Side-chain changes in a minibinder for a Vibrio Imm11 family protein

The starting design was an 83-residue minibinder that lay with its first strand paired against a strand of its target, an Imm11 family protein from Vibrio. All structures and mutation effects described here were computed, not measured.

Target sequence: MKKFAPIGEYNIVDVFLIPSLSIKHDLFDRIDLGNVFGVNWVDITLIDKGKHSYKMLQLCNEIEIVDRNKSKFEFYDKFEGGEFISGMNRLVINEELIYGIEIHRRLIFRDPGWKDKIFYHKSIVEKFIDNKVQGIEFFPVAGYSEFA

Starting design: MKPIVIIFEDGSVFFENDENGDLIAVYFQYDEERDRDLPEGALFVPRKVSDEEMDELYEEMEGKTLSEVMKIVRRRLLGEESN

Backbone model:
């Protein structure tokens, strides 16, 4: 996860992450992600010294990748029942479930209980890296922790 | 209208219309302890807000903190007095 930088002191950012991953329109076309299962891209406008066109990720693909028995995490105390992960101390993924899903169905997805994070297959990450996209960082799943 | 994002130093606001055309504003505040933006609140405006009203709102929000933006939105779109 990245802090966003102030806009207006340099060129408009390639991406921003709130409320969802949003990619500058011309960059989105250049990256050419193709058809991704469970994904729609919605036109959205960023207001900062004018109006700027972006494509925003609308992600309907949910996979319960977090092994809630083996992972260590915190819940939002602002939500009834504490259903949503607020912080991940140590991520353990449900490997049997994930490797049982065909790759084309797990290119981009979200765990339904951890809405702040999006999981990307390496083939998607490579497209971002190859196009030198600024404003997003990718972290490997193995050993992931927000606090260490 | 297309959904709108406005980014401030300490957070952001997202505007969209619901199925009835009513306006929803969602606020996100940067949380230093978690090093990420978290939902701070939402506001429902039970009417269609004109593009002119939105443009005036955008101009007034420029350079403001999230707390100031939340007050500006309430004053302009709901008629609440500022403190």
């Amino acid at each position: 996860m990245k802090k966003f930088a102030p806009i207006g002191e340099y060129n408009i950012v390639d991406v921003f992450l709130i409320p969802s991953l949003s990619i500058k329109h011309d960059l989105f076309d250049r990256i050419d992600l193709g058809n991704v299962f469970g994904v729609n891209w919605v036109d959205i406008t960023l207001i900062d010294k004018g109006k700027h066109s972006y494509k925003m990720l609308q992600l309907c693909n949910e996979i319960e990748i977090v092994d809630r028995n083996k992972s260590k995490f915190e819940f939002y105390d602002k939500f009834e029942g504490g259903e949503f992960i607020s912080g991940m101390n140590r991520l353990v993924i449900n490997e049997e479930l994930i490797y049982g899903i065909e790759i084309h169905r797990r290119l981009i997805f979200r765990d339904p209980g951890w809405k702040d994070k999006i999981f990307y297959h390496k083939s998607i990450v490579e497209k971002f890296i190859d196009n030198k996209v600024q404003g997003i960082e990718f972290f490997p799943v193995a050993g992931y922790s927000e606090f260490a | 209208m297309k959904p709108i994002v406005i980014i401030f130093e300490d957070g952001s606001v997202f505007f969209e219309n619901d199925e009835n055309g009513d306006l929803i504003a969602v606020y996100f505040q940067y949380d230093e302890e978690r090093d990420r933006d978290l939902p701070e609140g939402a506001l429902f405006v039970p009417r269609k807000v004109s593009d002119e009203e939105m443009d005036e709102l955008y101009e007034e929000m420029e350079g403001k903190t999230l707390s100031e933006v939340m007050k500006i939105v309430r004053r302009r779109l709901l008629g609440e007095e500022s403190n």

Backbone hydrogen bonds joined binder Pro3 to target Thr45, and binder Val5 to target Thr45 and Ile47. Binder Val5 and Ile7 rested on a hydrophobic surface that included target Phe16 and Leu46, while binder Phe14, Phe28 and Asp37 covered the region around target Ile18 and Pro19. Salt bridges linked binder Arg36 to target Asp116 and Glu146, and binder Asp55 to target Lys51. Each candidate was made by mutating the current lead, initially this design, and was compared with it.

1. Mutating lysine 2 to histidine left predicted affinity about the same. Both side chains lay against target Asp43 from a binder loop, so this contact apparently did not need lysine's full positive charge. The mutation was not kept.

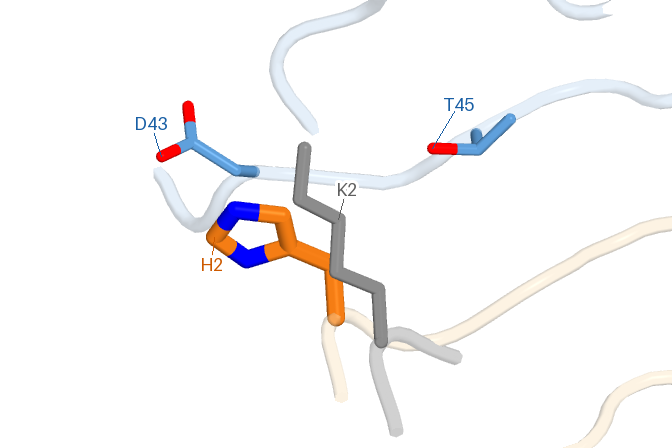
Lysine 2 to histidine beside target Asp43 and Thr45, with the old side chain in gray, the new one in orange and target residues in blue. In every panel, a dashed line is a polar contact in that particular model; the text goes by what most predictions agree on, which may be fewer bonds.

2. With isoleucine 4 changed to leucine, computed binding went down. The isoleucine, in the first strand, had touched target Ile47, whereas the candidate could not be placed reliably on the target. Isoleucine branches close to the backbone and favors strands, which may explain why its isomer was a poorer fit. Isoleucine stayed.

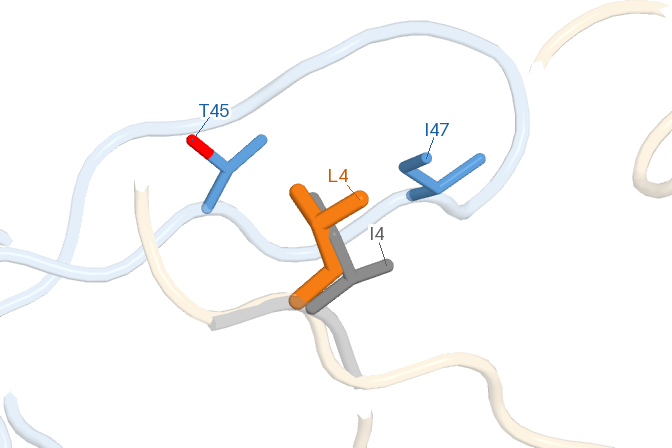
Isoleucine 4 to leucine, with target Thr45 and Ile47.

3. Glycine 11 to tryptophan together with aspartate 35 to tryptophan decreased predicted affinity sharply. The original residues, in the second and fourth strands, had only grazed target Phe4 and Lys3, respectively. No dependable arrangement emerged for the candidate, which was dropped. Either large ring might have crowded the interface or strained the binder's sheet.

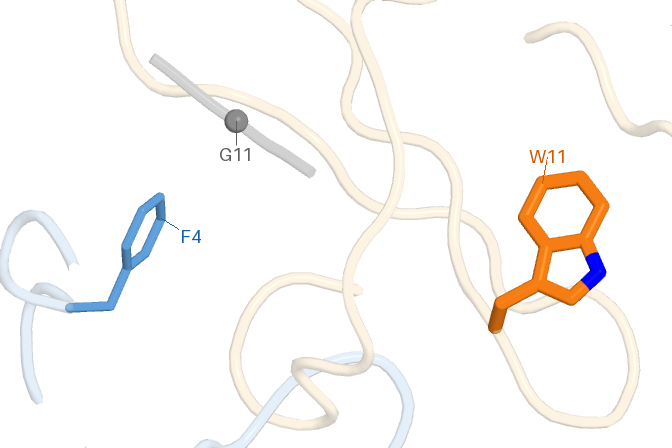
Glycine 11 to tryptophan near target Phe4, with the candidate laid onto the earlier design's pose.

4. Changing aspartate 37 to tryptophan increased predicted affinity. This fourth-strand position kept its contact with target Ile18 and now also reached target Lys2. A broad aromatic ring plausibly suited the nonpolar isoleucine better than a carboxylate had. Elsewhere, binder Arg36 gained packing and a hydrogen bond with target Tyr76 and was no longer near the like charge of target Lys117, while binder Val5 and Phe14 lost touch with target Ile44. This candidate became the current lead.

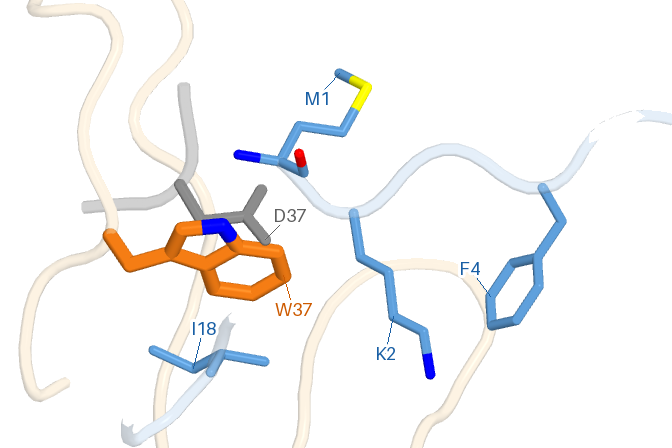
Aspartate 37 to tryptophan among target Met1, Lys2, Phe4 and Ile18.

5. The candidate carrying phenylalanine 8 to alanine was predicted to bind far worse. This first-strand residue had made no lasting contact with the target, and the candidate's placement was uncertain, so contacts did not explain the loss. An indirect effect on the strand was possible. The current lead stood.

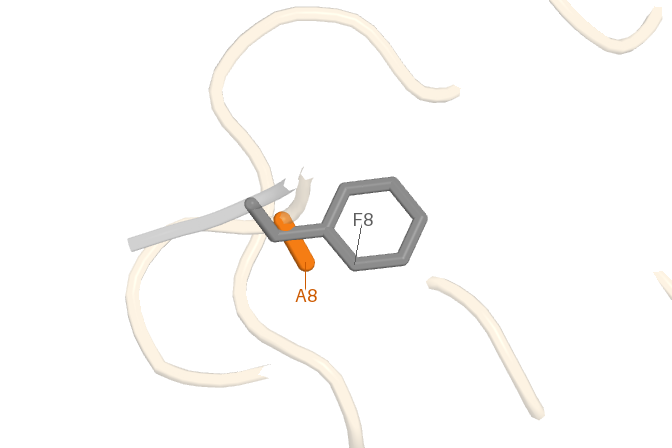
Phenylalanine 8 to alanine, with no target residue close enough to be drawn.

6. Computed binding went up when serine 12 was mutated to isoleucine. From the second strand, serine had scarcely reached target Ile18, but isoleucine packed against it, probably extending the hydrophobic cover there. Binder Arg36 lost its packing against target Tyr76. The candidate became the current lead, carrying both Ile12 and Trp37.

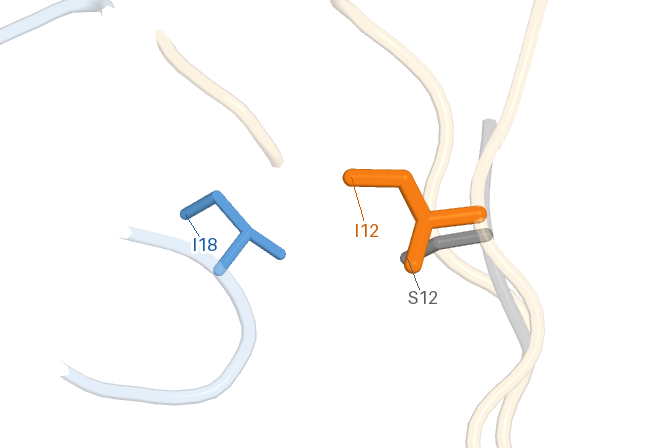
Serine 12 to isoleucine next to target Ile18.

7. Combining isoleucine 4 to asparagine with tryptophan 37 to glutamate sent computed binding far down. In the current lead, Ile4 lay against target Thr45 and Ile47, and Trp37 against target Ile18. The candidate had no reliable docked position and was set aside. Polar groups probably suited these largely nonpolar contacts poorly, although the two effects could not be separated.

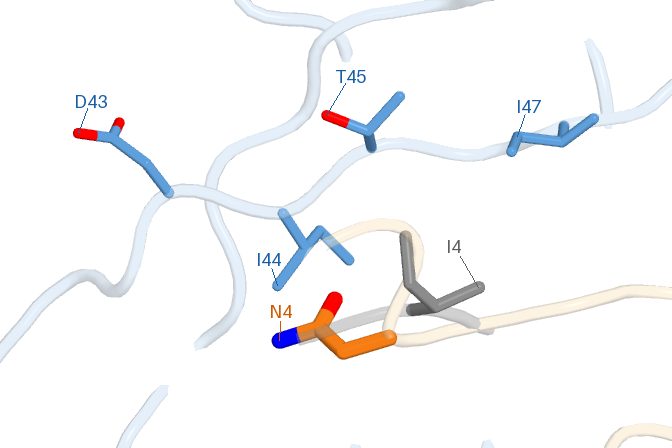
Isoleucine 4 to asparagine, with target Asp43, Ile44, Thr45 and Ile47.

8. Predicted affinity decreased on mutating phenylalanine 14 to lysine. The ring, on the second strand, had rested on target Pro19 and Met56. Lysine lost the methionine and only brushed the proline, which binder Val5 now contacted. A flexible, charged chain seemed a poor substitute on this nonpolar patch, and it was not kept.

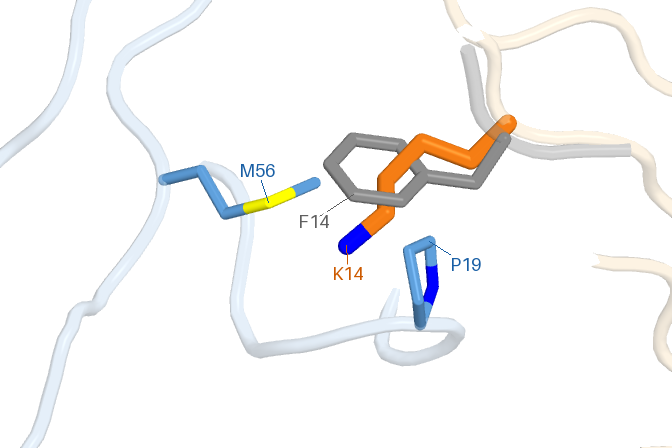
Phenylalanine 14 to lysine beside target Pro19 and Met56.

9. Phenylalanine 14 to leucine also decreased predicted affinity. Leucine held on to target Pro19 but not Met56, suggesting that the site called for the ring's reach as well as its hydrophobicity. A new contact from binder Val5 to target Pro19 and a salt bridge from binder Arg34 to target Glu80 did not compensate. Phenylalanine stayed.

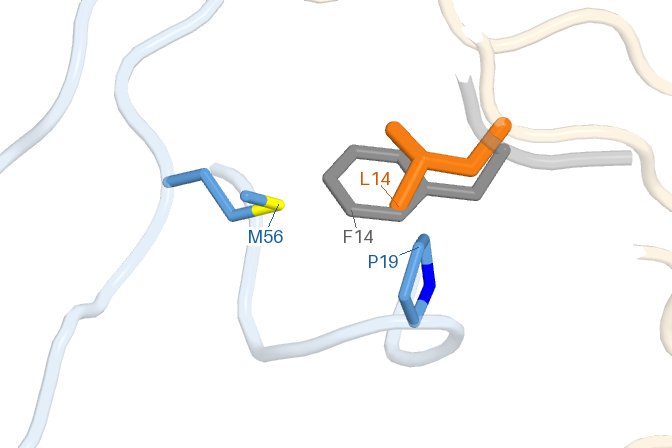
Phenylalanine 14 to leucine beside target Pro19 and Met56.

10. Mutating glutamate 9 to serine made little difference to computed binding. The glutamate, in a binder loop, had only skimmed target Ile7, and serine made no persistent contact, so there was apparently little to lose. The current lead was retained.

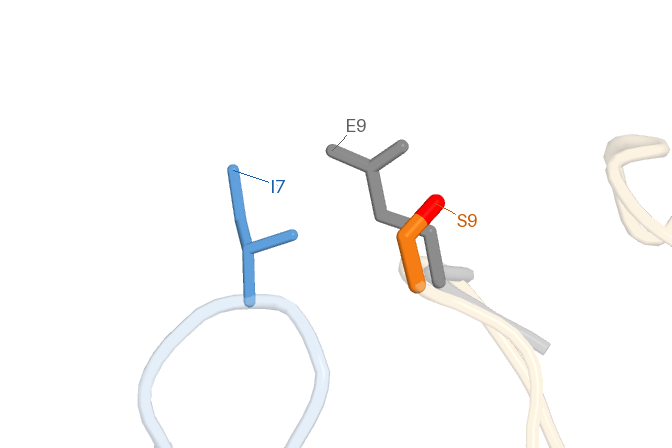
Glutamate 9 to serine near target Ile7.

11. With isoleucine 6 to phenylalanine and phenylalanine 8 to alanine, the candidate was predicted to bind better. Binder Phe6 packed against target Ile47, which the isoleucine had only grazed, while Ala8 made no steady contact. The binder shifted, and its Ile7 gained a backbone hydrogen bond with target Ile47 and contact with target Asp48. Binder Arg36 lost its hydrogen bond to the backbone of target Ser86 and its salt bridge to target Asp116. Longer strand pairing may have outweighed those losses. Since the alanine mutation alone had been very unfavorable in an earlier lead, its effect appeared to depend on the surrounding sequence. Both mutations entered the current lead.

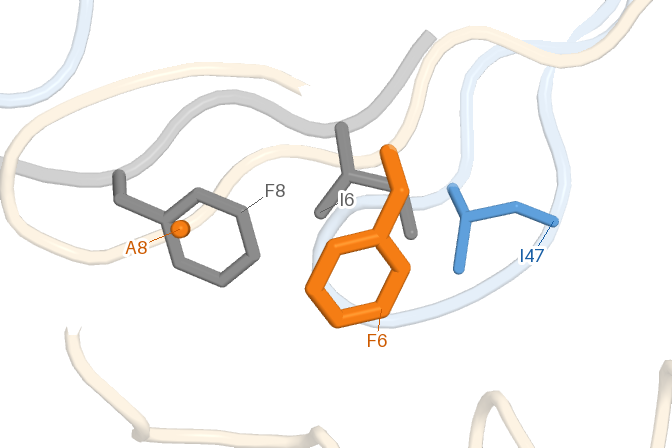
Isoleucine 6 to phenylalanine and phenylalanine 8 to alanine, with target Ile47.

12. Changing proline 3 to lysine brought computed binding down. Sitting just before the first strand, both residues touched target Val42 and Ile44 and made the backbone hydrogen bond to target Thr45. Binder Arg36 even regained its links to target Ser86 and Asp116. The contacts thus offered no clear cause, though proline's rigidity may have steadied the start of the strand. Proline was retained.

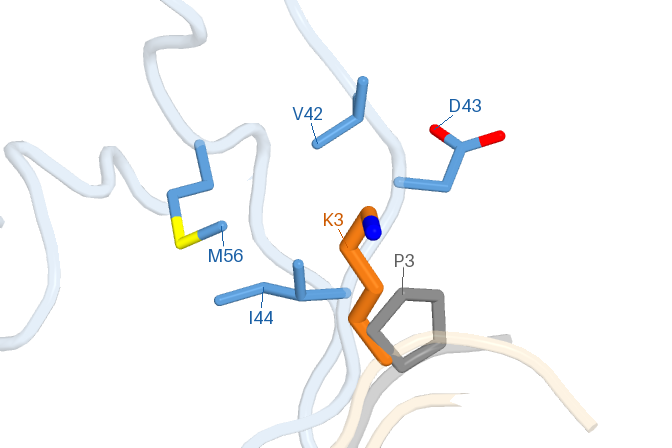
Proline 3 to lysine among target Val42, Asp43, Ile44 and Met56.

13. Isoleucine 7 to histidine, paired with glutamate 32 to asparagine, left predicted affinity essentially unchanged. Histidine preserved the backbone bond to target Ile47 and the packing against Leu46 and Asp48. It gave up target Phe4 but gained a hydrogen bond to Asp48, perhaps an even trade. Binder loop residue 32 lost only glancing contacts with target Met1 and Lys2. Neither mutation was kept.

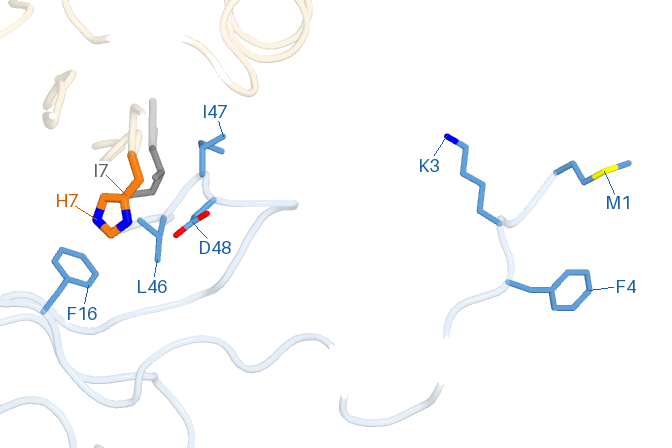
Isoleucine 7 to histidine, with target residues including Phe4, Leu46, Ile47 and Asp48.

14. Predicted affinity decreased greatly with isoleucine 4 to tyrosine and phenylalanine 6 to isoleucine. Both positions still touched target Ile47, position 4 still touched target Thr45, and binder Arg36 recovered its links to target Ser86 and Asp116, so lost contacts were no explanation. Tyrosine may have fitted poorly, but the candidate also recreated the Ile6 and Ala8 combination of candidate 5. Either change could have been responsible, and both were discarded.

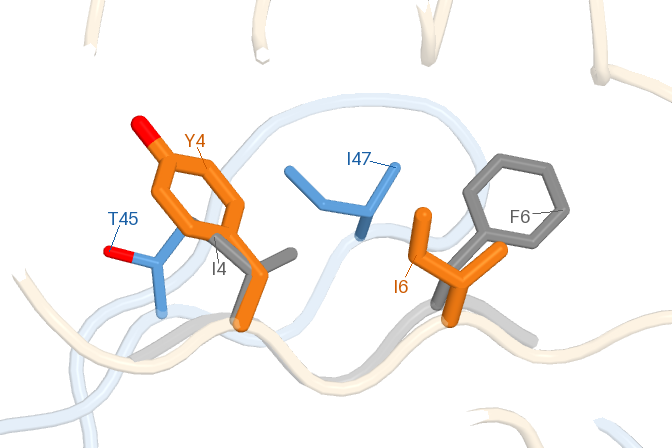
Isoleucine 4 to tyrosine and phenylalanine 6 to isoleucine, with target Thr45 and Ile47.

15. After tyrosine 30 was mutated to alanine, the binder was predicted to bind worse. Neither residue made steady contact with the target from this third-strand position. The binder shifted, however, and its Phe28 lost target Ile18 and Pro19, while its Lys2 and Val5 picked up target Ile44 and Pro19, respectively. The tyrosine may have supported the nearby Phe28 ring, and it stayed.

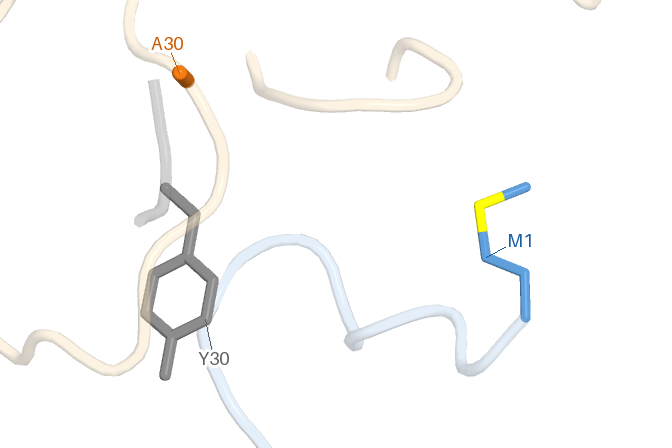
Tyrosine 30 to alanine near target Met1.

16. Computed binding held about level when glutamate 32 was changed to arginine. Arginine lay against target Met1, whereas glutamate had only brushed target Met1 and Lys2. Tolerance of a charge reversal suggested that this loop position contributed little. The current lead stood.

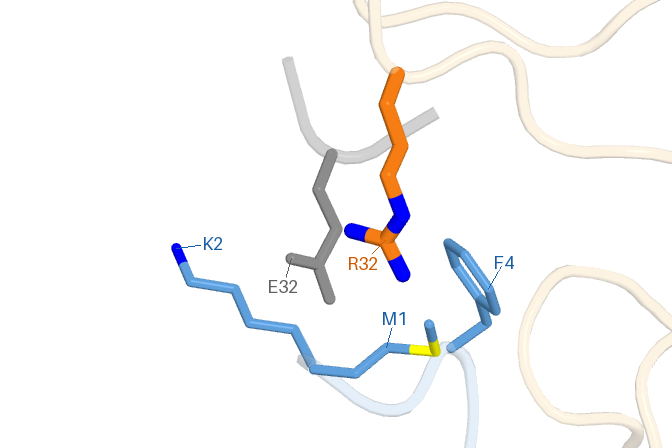
Glutamate 32 to arginine, with target Met1, Lys2 and Phe4.

17. Valine 5 to methionine drove computed binding steeply down. Methionine kept the packing against target Phe16 and Leu46 and the backbone bonds to target Thr45 and Ile47, and binder Ile7 gained contact with target Phe16. Although these contacts did not reveal the cause, compact, strand-favoring valine may have fitted the middle of the paired strand better than a long, flexible chain. Valine was retained.

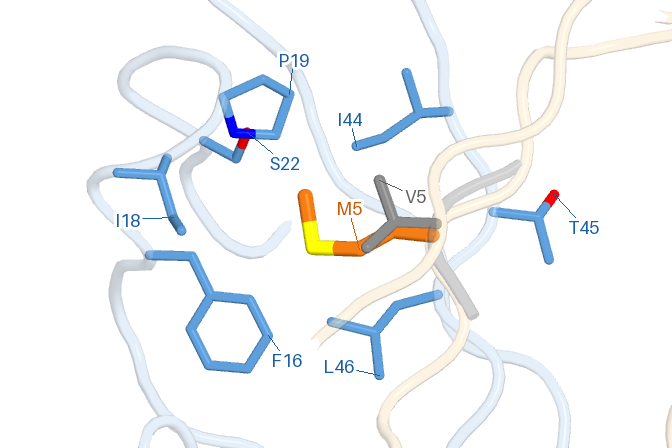
Valine 5 to methionine, with target residues including Phe16, Pro19, Ile44, Thr45 and Leu46.

18. A candidate with isoleucine 7 to valine and tryptophan 37 to proline was predicted to bind about as well as the current lead. Both positions lost target Phe4, but valine kept target Leu46, Asp48 and the backbone bond to Ile47, and proline still met target Ile18. Contact with Phe4 therefore seemed dispensable at these positions. The mutations were not carried forward.

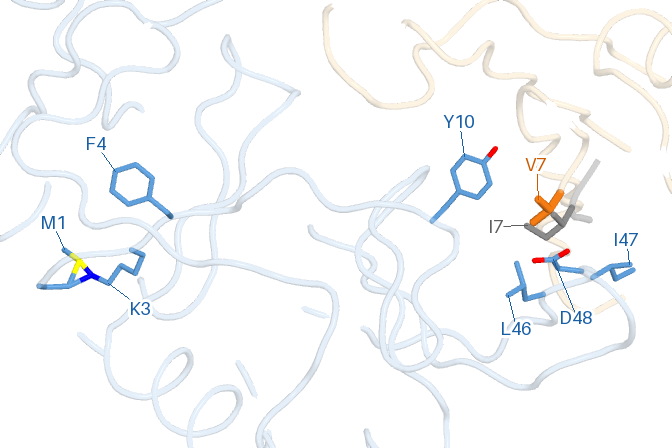
Isoleucine 7 to valine, with target residues including Phe4, Leu46, Ile47 and Asp48.

19. Mutating glutamate 9 to leucine and phenylalanine 28 to asparagine caused a large decrease in predicted affinity. Position 9 lost the backbone hydrogen bond it made to target Met1 in the current lead. On the third strand, Phe28 had covered target Ile18 and Pro19, whereas asparagine hardly reached Ile18, and the binder shifted. Lost hydrophobic cover was a plausible cause, but neither mutation was tested alone. Both were dropped.

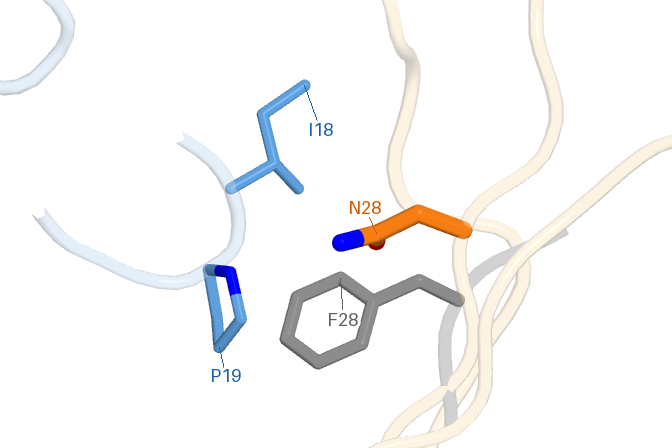
Phenylalanine 28 to asparagine beside target Ile18 and Pro19.

The best design overall was candidate 11, which carried isoleucine 6 to phenylalanine, phenylalanine 8 to alanine, serine 12 to isoleucine and aspartate 37 to tryptophan. It was predicted to bind far better than the starting design, and its interface was modelled with confidence.

Final design: MKPIVFIAEDGIVFFENDENGDLIAVYFQYDEERDRWLPEGALFVPRKVSDEEMDELYEEMEGKTLSEVMKIVRRRLLGEESN

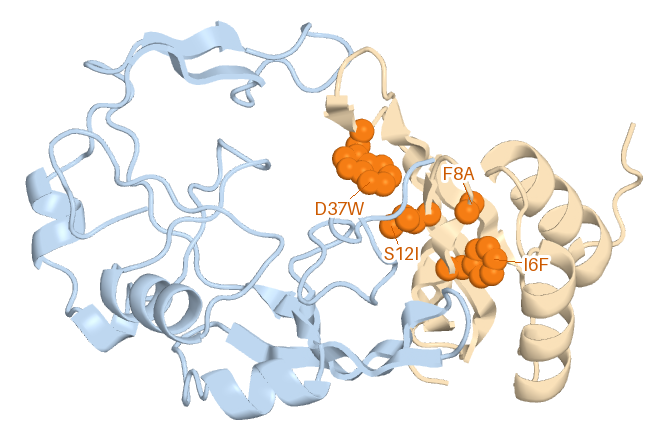
The whole final complex, with the target in pale blue, the binder in pale orange and side chains that differ from the start as orange spheres.

The predictions favored a binder whose residues 3 to 7 paired with the target strand around Thr45 and Ile47. They preferred proline at 3, isoleucine at 4 and valine at 5, along with phenylalanine at 6 in combination with alanine at 8. Position 7 appeared more tolerant, accepting histidine or valine in double mutants that kept its backbone bond. Binder Tyr58 against target Ile47 and the salt bridge from binder Asp55 to target Lys51 were present in the final design but were never varied.

The predictions also favored nonpolar cover over target Ile18, Pro19 and Met56. This came from binder Ile12, aromatic rings at 14 and probably 28, and tryptophan at 37, where proline was tolerated in one combination. Binder positions 2 and 32 offered little gain, and restoring Arg36's polar contacts did not rescue any candidate. The changes to avoid were polar residues on the hydrophobic patches, a smaller side chain at 14, longer or differently branched ones at 4 and 5, paired tryptophans at 11 and 35, and removal of the Tyr30 ring, which seemed to matter without steadily touching the target.